Target, the bacterial ribonuclease VapC: MSWLLDTCALSEYVRKTPAPEVIRWLDEQDESSLFISVISLGEIEKGILKLRASDPRRSQKLTAWLGKVEQRFAGRILPLDAAALHVWAQIAATAELAGQPLPVMDGLIMATAQCHGLTVVTRNVQDFTLYPQVFNPWAL

Starting antibody Fv: VH: EVQLVESGGGLVQPGGSLRLSCAASGFTLSYYPSSWVRQAPGKGLEWVATITGSIGLTYYLDSVKGRFTISRDSSKNTLYLQMNSLRAEDTAVYYCAPIGVFGLMYWGQGTLVTVSS VL: DIQMTQSPSSLSASVGDRVTITCKASQNINKGLAWYQQKPGKAPKTLIYLASILETGVPSRFSGSGSGTDFTLTISSLQPEDFATYFCLQLYSYPWTFGQGTKVEIK

Predicted complex (target, then binder):
């Protein structure tokens, strides 16, 4: 089984009070089965940059951690390529014609997962109702 | 107007090999997961293998791992299943079944593989 | 592996009848279920995906419901062209697994 970690699942390792059941589940998975998206790297870096002025020590710590994530997941960071964008266009158009537009970032994560047949690991299952392979380790 | 045309089935002895092909039109195979699904005569449906999008992750039914290889030629928009060390229990109609958005599965008409002495 | 148990294995019905077919997953699959129709000598045809969404061109007499482990396909008023075998498929996790099928026959 191969997993696409959303941003909240990846970030659990650096939360002040991480859920122990989620950390245990993540640690039990084969490292080669865990994937992340360039979108999650971007979301995390944006949060770090926004924190730089108000909490520079935390921002510095998270920057170092993000560098370790990029090293750890080398070869398993999924790009936003032409295939993913073609899939996203179909998802987004369908949702908009139904009067229920998706936020762009959620749609891009969903498209990445659909393109590669991966299971999305998320706390927010309600954000992925248009994708069949969704797993919430917080509900264990 | 998705069209899927399977070929390469036939009669083969146990231990032999066959290569199945599925030519697709109206659907870009390299953008989506594509699968092979089989149905033994008078039996139910069984998923065999999937190859994913541009990175090409592969998944196999346990009983075919090491014997079957799923692959794709993006320039020909064609899906393949290389079947080696064939056994009598591999006898089935094999369907090309790419998966579009929302998990929507498309189906070809199938190609018959018969493994018999 | 996730086992899909489909019931009944067969049924006999008349044109106009309401037909209900169930599919039970051995574990929670959220809405990761699809329904297919197969006529003799033909390839399967997608009816329903994500448990409840009708494929384009499928008549409105077909409906799907359920989430988690218990799923239902309903044909509200059976038509002559609906005599076929019906399969469920879980798309939640590999290996993807089908139900055993339900044959719907004319009474």
């Amino acid at each position: 089984m191969s997993w696409l970690l959303d941003t909240c699942a990846l970030s659990e390792y650096v939360r002040k009070t991480p859920a122990p059941e989620v950390i245990r589940w993540l640690d039990e998975q084969d490292e080669s089965s865990l994937f992340i998206s360039v979108i999650s790297l971007g979301e995390i870096e944006k949060g770090i940059l926004k924190l730089r002025a108000s909490d520079p020590r935390r921002s510095q710590k998270l920057t170092a951690w993000l560098g370790k994530v990029e090293q750890r997941f080398a070869g398993r960071i999924l790009p936003l390529d032409a295939a993913a964008l073609h899939v996203w266009a179909q998802i987004a158009a369908t949702a908009e014609l139904a009067g229920q537009p998706l936020p762009v970032m959620d749609g891009l994560i969903m498209a990445t997962a659909q393109c590669h047949g991966l299971t999305v690991v998320t706390r927010n299952v309600q954000d992925f109702t248009l994708y069949p392979q969704v797993f919430n380790p917080w509900a264990l | 107007e998705v069209q899927l045309v399977e070929s390469g089935g036939g009669l083969v002895q146990p231990g032999g090999s066959l290569r199945l092909s599925c030519a697709a039109s109206g659907f870009t195979l390299s953008y989506y997961p594509s699968s092979w699904v089989r149905q033994a005569p008078g039996k139910g449906l069984e998923w065999v293998a999937t190859i994913t999008g541009s990175i090409g992750l592969t998944y196999y039914l346990d009983s075919v791992k090491g014997r079957f290889t799923i692959s794709r030629d993006s320039s020909k928009n064609t899906l393949y299943l290389q079947m080696n060390s064939l056994r009598a229990e591999d006898t089935a109609v094999y369907y090309c079944a790419p998966i579009g958005v929302f998990g929507l599965m498309y189906w070809g008409q199938g190609t018959l593989v018969t493994v018999s002495s | 592996d996730i086992q899909m148990t489909q019931s009944p294995s067969s049924l006999s019905a008349s044109v106009g009848d309401r037909v209900t077919i169930t599919c039970k997953a051995s574990q929670n699959i959220n809405k990761g279920l699809a329904w297919y129709q197969q006529k003799p000598g033909k390839a399967p045809k997608t009816l329903i995906y994500l448990a409840s969404i009708l494929e384009t061109g499928v008549p409105s007499r077909f409906s799907g419901s359920g989430s988690g482990t218990d799923f239902t396909l309903t044909i509200s008023s059976l038509q002559p062209e609906d005599f076929a075998t019906y399969f469920c498929l879980q798309l939640y996790s590999y290996p993807w697994t089908f139900g055993q099928g339900t044959k719907v026959e004319i009474k």

The site combined a helical patch of the target (His86, Val87, Gln90, Ile91, Thr94 and Gln114 to His116), its N-terminal residues, Phe35, and the loop from Thr129 to Phe135. Numbering runs sequentially along each chain rather than following an antibody scheme. All structures and binding outcomes here were predicted, and none was measured in an assay. Each design was compared with its parent, the best design up to that point.

Design 1 combined heavy-chain Tyr31Leu and Ile55Asp. Tyr31 had rested against target Ala83 and His86, hydrogen bonding to the histidine, and Ile55 had lain against target Leu78 and His116. In terms of predicted binding, the pair was a step backward from the parent. No reliable pose emerged. Leucine cannot make the tyrosine's hydrogen bond, and aspartate would bring charge to a partly hydrophobic patch, so either could have been responsible.

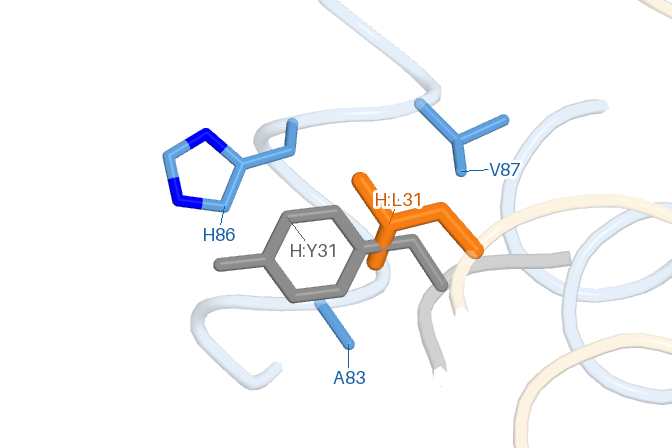
Heavy-chain Tyr31Leu beside target Ala83, His86 and Val87, with the old side chain in gray, the new one in orange and target residues in blue. These views use one predicted model apiece and draw its polar contacts as dashes; the discussion ignores those that don't recur across predictions.

Design 2 made heavy-chain Gly100Val in CDR-H3, where the glycine had only grazed target Gln114. Predicted affinity decreased relative to the parent. The model could not place the antibody with confidence. A branched side chain may not fit here, or the loop may need glycine's backbone freedom.

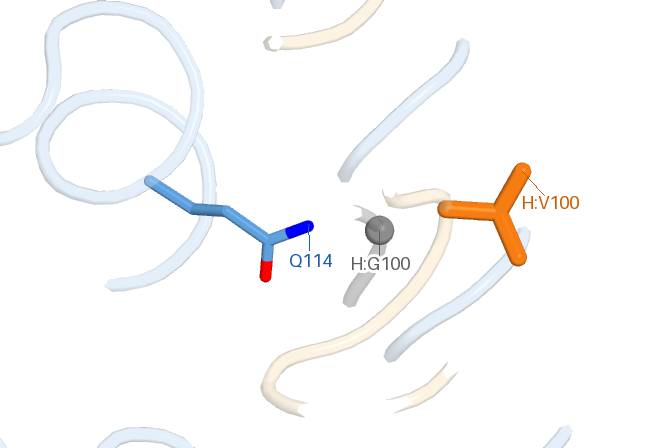
Heavy-chain Gly100Val near target Gln114.

Design 3 paired heavy-chain Thr52Asn with light-chain Tyr92Leu. Thr52 had contacted target His116, while Tyr92 had leaned on target Val134 and hydrogen bonded to its backbone. Placed in the parent, these mutations shifted modelled binding unfavorably. The pose was uncertain, and the cost could not be divided between the longer polar group at 52 and the missing ring at 92.

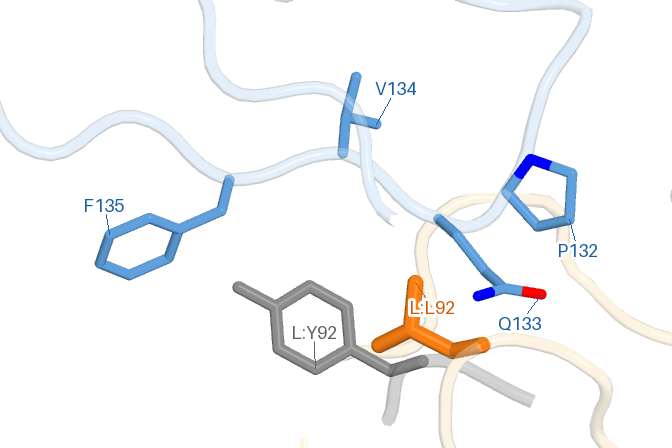
Light-chain Tyr92Leu alongside target Pro132 to Phe135.

Design 4 introduced light-chain Ser93Phe in CDR-L3, where the serine had touched only target Met1. According to the prediction, this made the antibody better at holding the target, and it became the parent. Phe93 kept Met1 and also reached target Trp3 and Phe135. The ring probably covered a hydrophobic, aromatic cluster that serine was too small to reach. The heavy chain adjusted too, with Ile55 picking up target Phe35 and Val101 losing target Gln90.

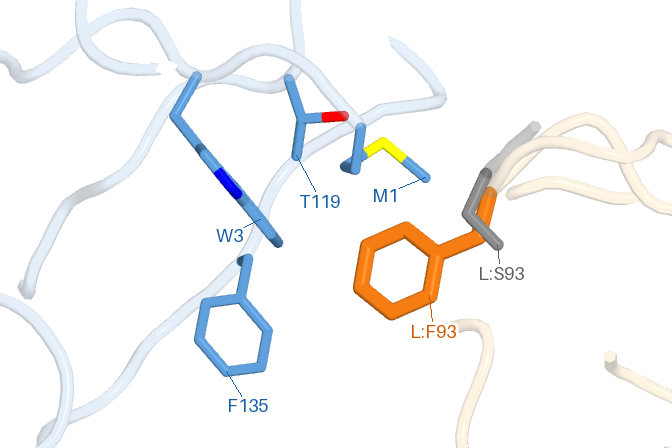
Light-chain Ser93Phe among target Met1, Trp3, Thr119 and Phe135.

Design 5 made heavy-chain Gly103Ser, at a CDR-H3 glycine that had brushed target Gln114 and Pro132. With serine in place, predicted binding was far weaker than for the parent. No dependable pose was found. Such a large cost for so small an addition suggested tight space or a backbone shape that favors glycine.

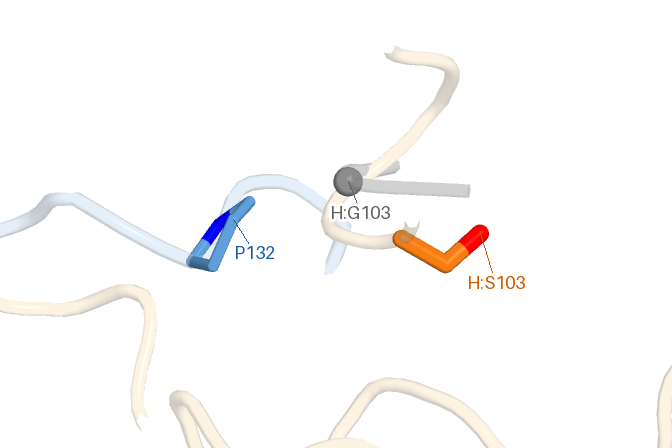
Heavy-chain Gly103Ser, overlaid on the parent's pose, near target Pro132.

Design 6 combined heavy-chain Pro33Val and Leu57Phe. Pro33 had lightly touched target Gln114, Cys115 and Gly117, and Leu57 had sat against target Phe35. For predicted binding, this was a large step backward. The complex was too uncertain for contacts to explain why. Replacing a rigid proline while enlarging a residue in the neighboring loop may have been more than this parent could accommodate.

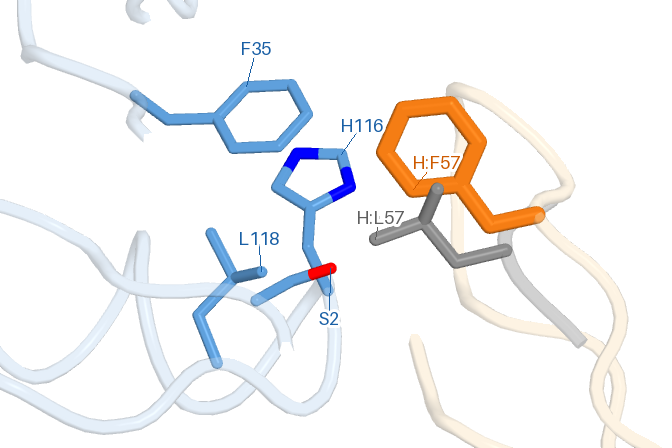
Heavy-chain Leu57Phe near target Ser2, Phe35, His116 and Leu118.

Design 7 paired heavy-chain Pro33Val with Tyr31Gln, changing both the proline near target Gln114 and the tyrosine bonded to target His86. Computed affinity fell relative to the parent. Gln31 kept target Ala83 but lost His86, and Val33 made only glancing contact with target Gln114 and Gly117. Heavy-chain Val101 also traded target Ile91 for Gln90. Losing the ring and hydrogen bond at His86 was a plausible cause, though it was not isolated.

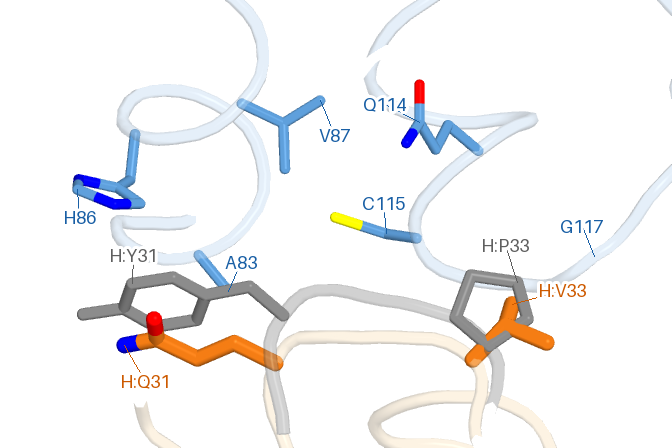
Heavy-chain Tyr31Gln and Pro33Val with target Ala83, His86, Val87, Gln114, Cys115 and Gly117.

Design 8 carried heavy-chain Gly53Asn and Ile55Phe with light-chain Phe93Asn and Tyr94Asn. Gly53 had formed a backbone-to-backbone hydrogen bond with target Cys115, and Ile55 had contacted target Phe35, Leu78 and His116. Phe93 had covered target Met1, Trp3 and Phe135, with Tyr94 also against Met1. Together, the mutations shifted predicted binding very unfavorably. The model settled on no convincing pose. Stripping the rings from CDR-L3 probably hurt, given design 4, but added bulk in CDR-H2 could also have contributed.

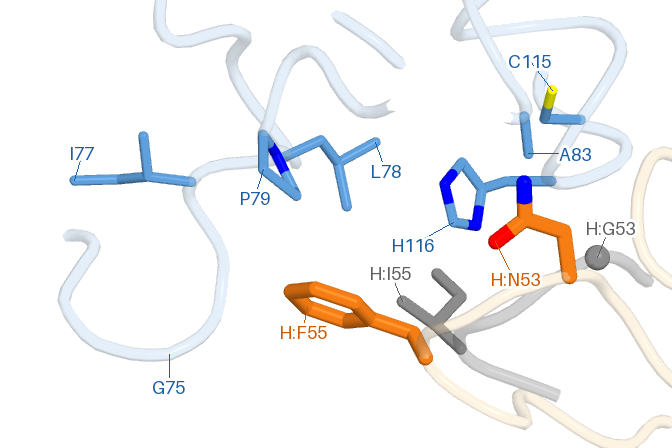
Heavy-chain Ile55Phe and Gly53Asn near target Leu78, Cys115, His116 and surrounding residues.

Design 9 combined heavy-chain Pro33Glu and Phe102Ile. Pro33 had skimmed target Gln114, Cys115 and Gly117, and Phe102 had nestled against target Ile91, Thr94 and Leu130. The prediction made this antibody much worse at holding the target. Its placement was unreliable. Isoleucine may have underfilled the ring's hydrophobic site, and glutamate may have buried an unpaired charge.

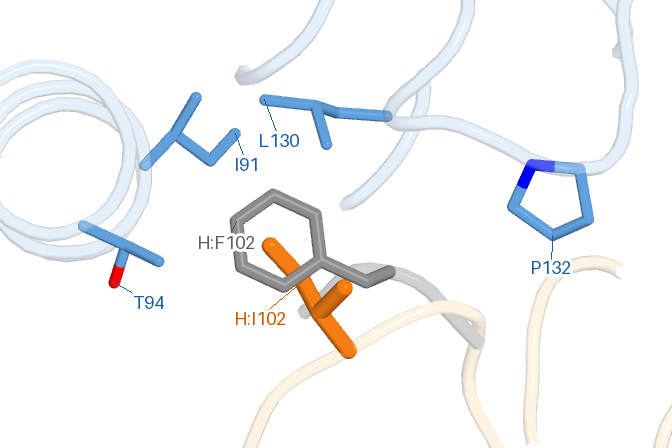
Heavy-chain Phe102Ile, overlaid on the parent's pose, among target Ile91, Thr94, Leu130 and Pro132.

Design 10 made heavy-chain Tyr31Gln, Pro33Val and Thr52Ser, plus light-chain Trp96Phe. Tyr31 and Pro33 had the contacts described above, Thr52 had touched target His116 and Gly117 and bonded to the His116 backbone, and Trp96 had just reached target Gln133. With all four in place, predicted binding was stronger, and this became the parent. Gln31 lay against target Ala83 and His86 without a hydrogen bond, Val33 and Ser52 both met His116, and Phe96 settled against Gln133. Heavy-chain Leu57 also gained target Leu118. Since design 7 had the first two mutations alone, the difference came from Ser52, Phe96 or both. These smaller side chains may have let the surfaces seat more closely.

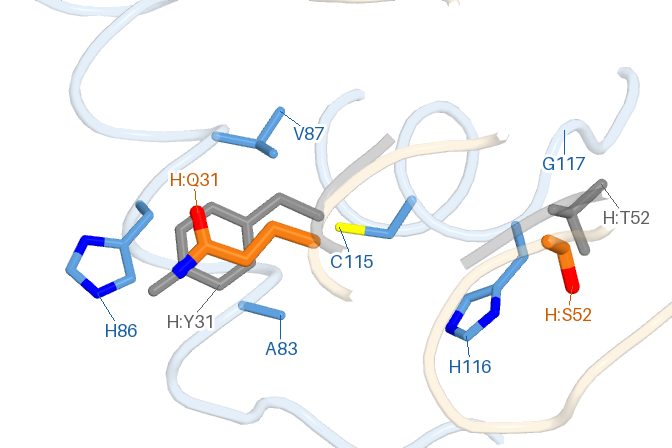
Heavy-chain Tyr31Gln and Thr52Ser with target Ala83, His86, Val87 and Cys115 to Gly117.

Design 11 paired heavy-chain Tyr32Ile with Leu57Lys. Tyr32 had lain on target Val87 and hydrogen bonded to target Gln90, while Leu57 had contacted target Phe35 and Leu118. In predicted binding, the pair lost ground to the parent. Ile32 only grazed target Cys115, and Lys57 met target Ser2 instead of the hydrophobic residues. Both positions gave up well-matched partners, and either loss could explain the result.

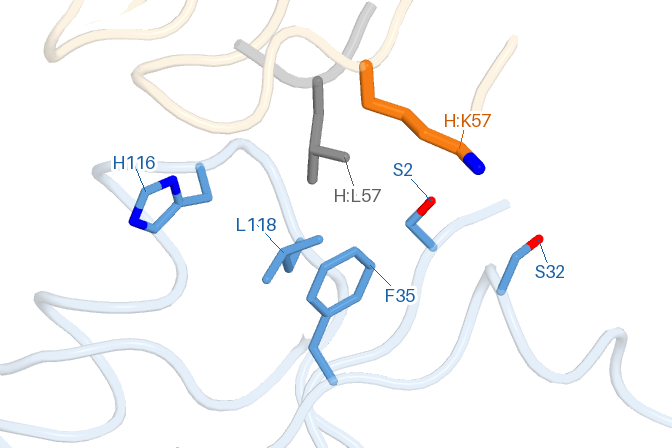
Heavy-chain Leu57Lys near target Ser2, Ser32, Phe35, His116 and Leu118.

Design 12 made light-chain Phe96Gln, replacing the ring that had rested on target Gln133. Expected affinity decreased relative to the parent. Gln96 found no lasting target contact. Light-chain Phe93 also lost target Phe135, and light-chain Tyr94 lost its hydrogen bond to the backbone of target Gly117. The ring at 96 therefore seemed to brace CDR-L3 as well as touch the target.

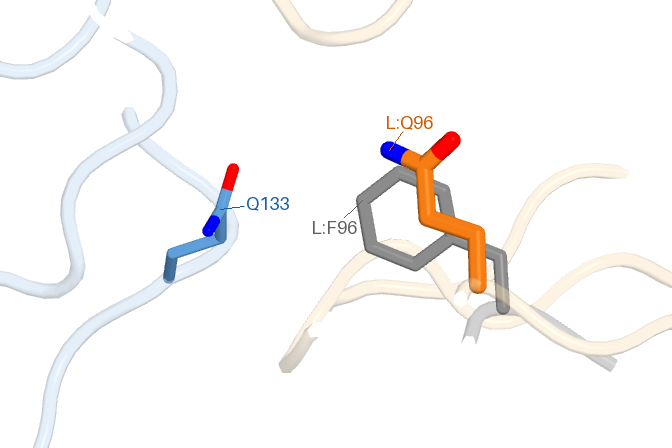
Light-chain Phe96Gln beside target Gln133.

Design 13 combined heavy-chain Ile55Gly and light-chain Tyr92Phe. Ile55 had contacted target Phe35, Leu78 and His116, and Tyr92 had hydrogen bonded to the backbone of target Val134. Placed in the parent, the pair shifted modelled binding favorably and was carried forward. Gly55 had no stable target contact, and Phe92 lay against Val134 without the bond. Heavy-chain Leu57 gained target His116, heavy-chain Tyr59 bonded to the His116 backbone, and light-chain Phe93 reached target Thr119. Glycine may have let CDR-H2 settle closer, though the two mutations were not separated.

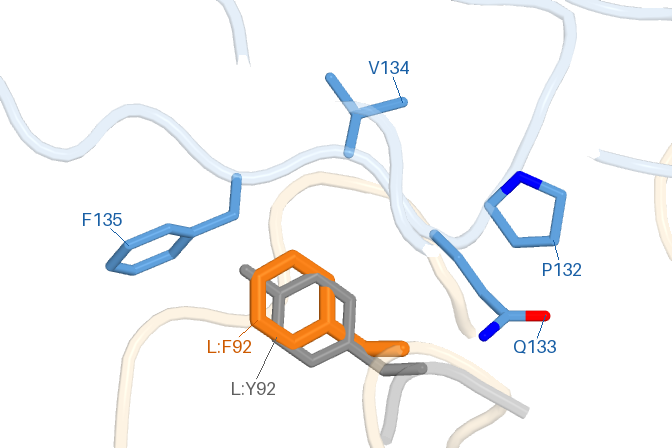
Light-chain Tyr92Phe alongside target Pro132 to Phe135.

Design 14 made heavy-chain Gln31Tyr and Leu57Phe. Gln31 had touched target Ala83 and His86, and Leu57 had touched target Phe35, His116 and Leu118. According to the prediction, the antibody became better at holding the target, and both mutations were kept. Tyr31 restored the hydrogen bond to His86, while Phe57 retained the leucine's partners and added target Ser2. Either could have supplied the gain. Val33 and Phe57 had fared badly together in design 6, so their value apparently depended on context, perhaps on room opened by Ser52 and Gly55.

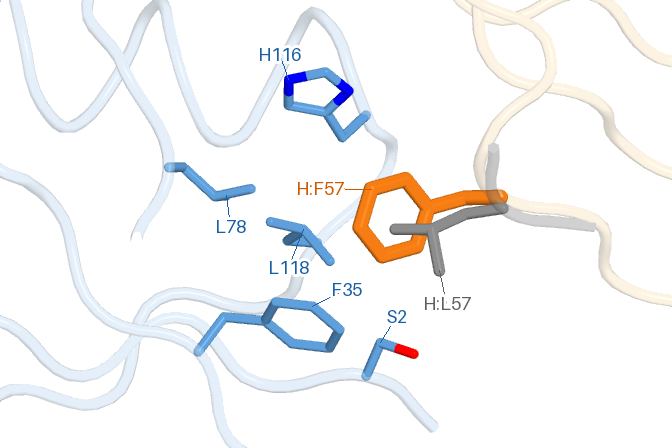
Heavy-chain Leu57Phe among target Ser2, Phe35, Leu78, His116 and Leu118.

Design 14 was the best overall, with a confidently modelled interface and far better predicted binding than the start. It carried heavy-chain Pro33Val, Thr52Ser, Ile55Gly and Leu57Phe, and light-chain Tyr92Phe, Ser93Phe and Trp96Phe.

Final antibody Fv: VH: EVQLVESGGGLVQPGGSLRLSCAASGFTLSYYVSSWVRQAPGKGLEWVATISGSGGFTYYLDSVKGRFTISRDSSKNTLYLQMNSLRAEDTAVYYCAPIGVFGLMYWGQGTLVTVSS VL: DIQMTQSPSSLSASVGDRVTITCKASQNINKGLAWYQQKPGKAPKTLIYLASILETGVPSRFSGSGSGTDFTLTISSLQPEDFATYFCLQLFFYPFTFGQGTKVEIK

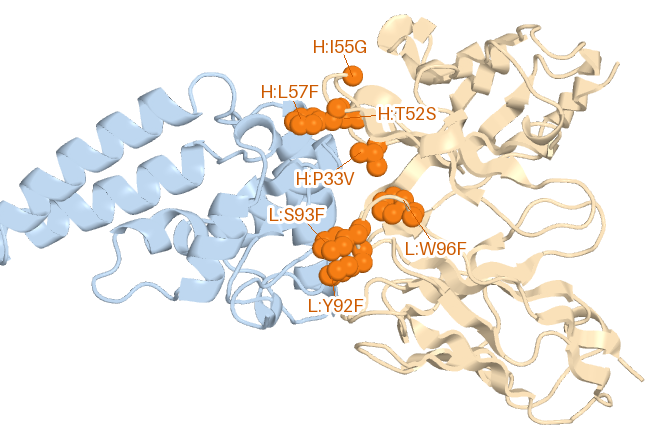
The whole final complex, with the target in pale blue, the antibody in pale orange and side chains that differ from the start as orange spheres.

Overall, the predictions favored aromatic side chains spread across this site. The clearest evidence was for light-chain Phe93 against target Met1, Trp3 and Phe135, and for light-chain Phe96 against target Gln133. With support only from combined mutations, they also favored light-chain Phe92 on target Val134, heavy-chain Phe102 on target Ile91 and Leu130, and heavy-chain Phe57 on target Phe35 and Leu118. Heavy-chain Tyr31 and Tyr32 supplied both rings and hydrogen bonds, to target His86 and Gln90 respectively.

Around target Gln114 to Gly117, the predictions favored small heavy-chain residues: Val33, Ser52 and glycine at 53, 55, 100 and 103. They disfavored adding a side chain at heavy-chain 100 or 103 and replacing the CDR-L3 rings with polar residues. Charge at heavy-chain 33, 55 or 57 appeared only in designs with weaker predicted binding, though always alongside another mutation.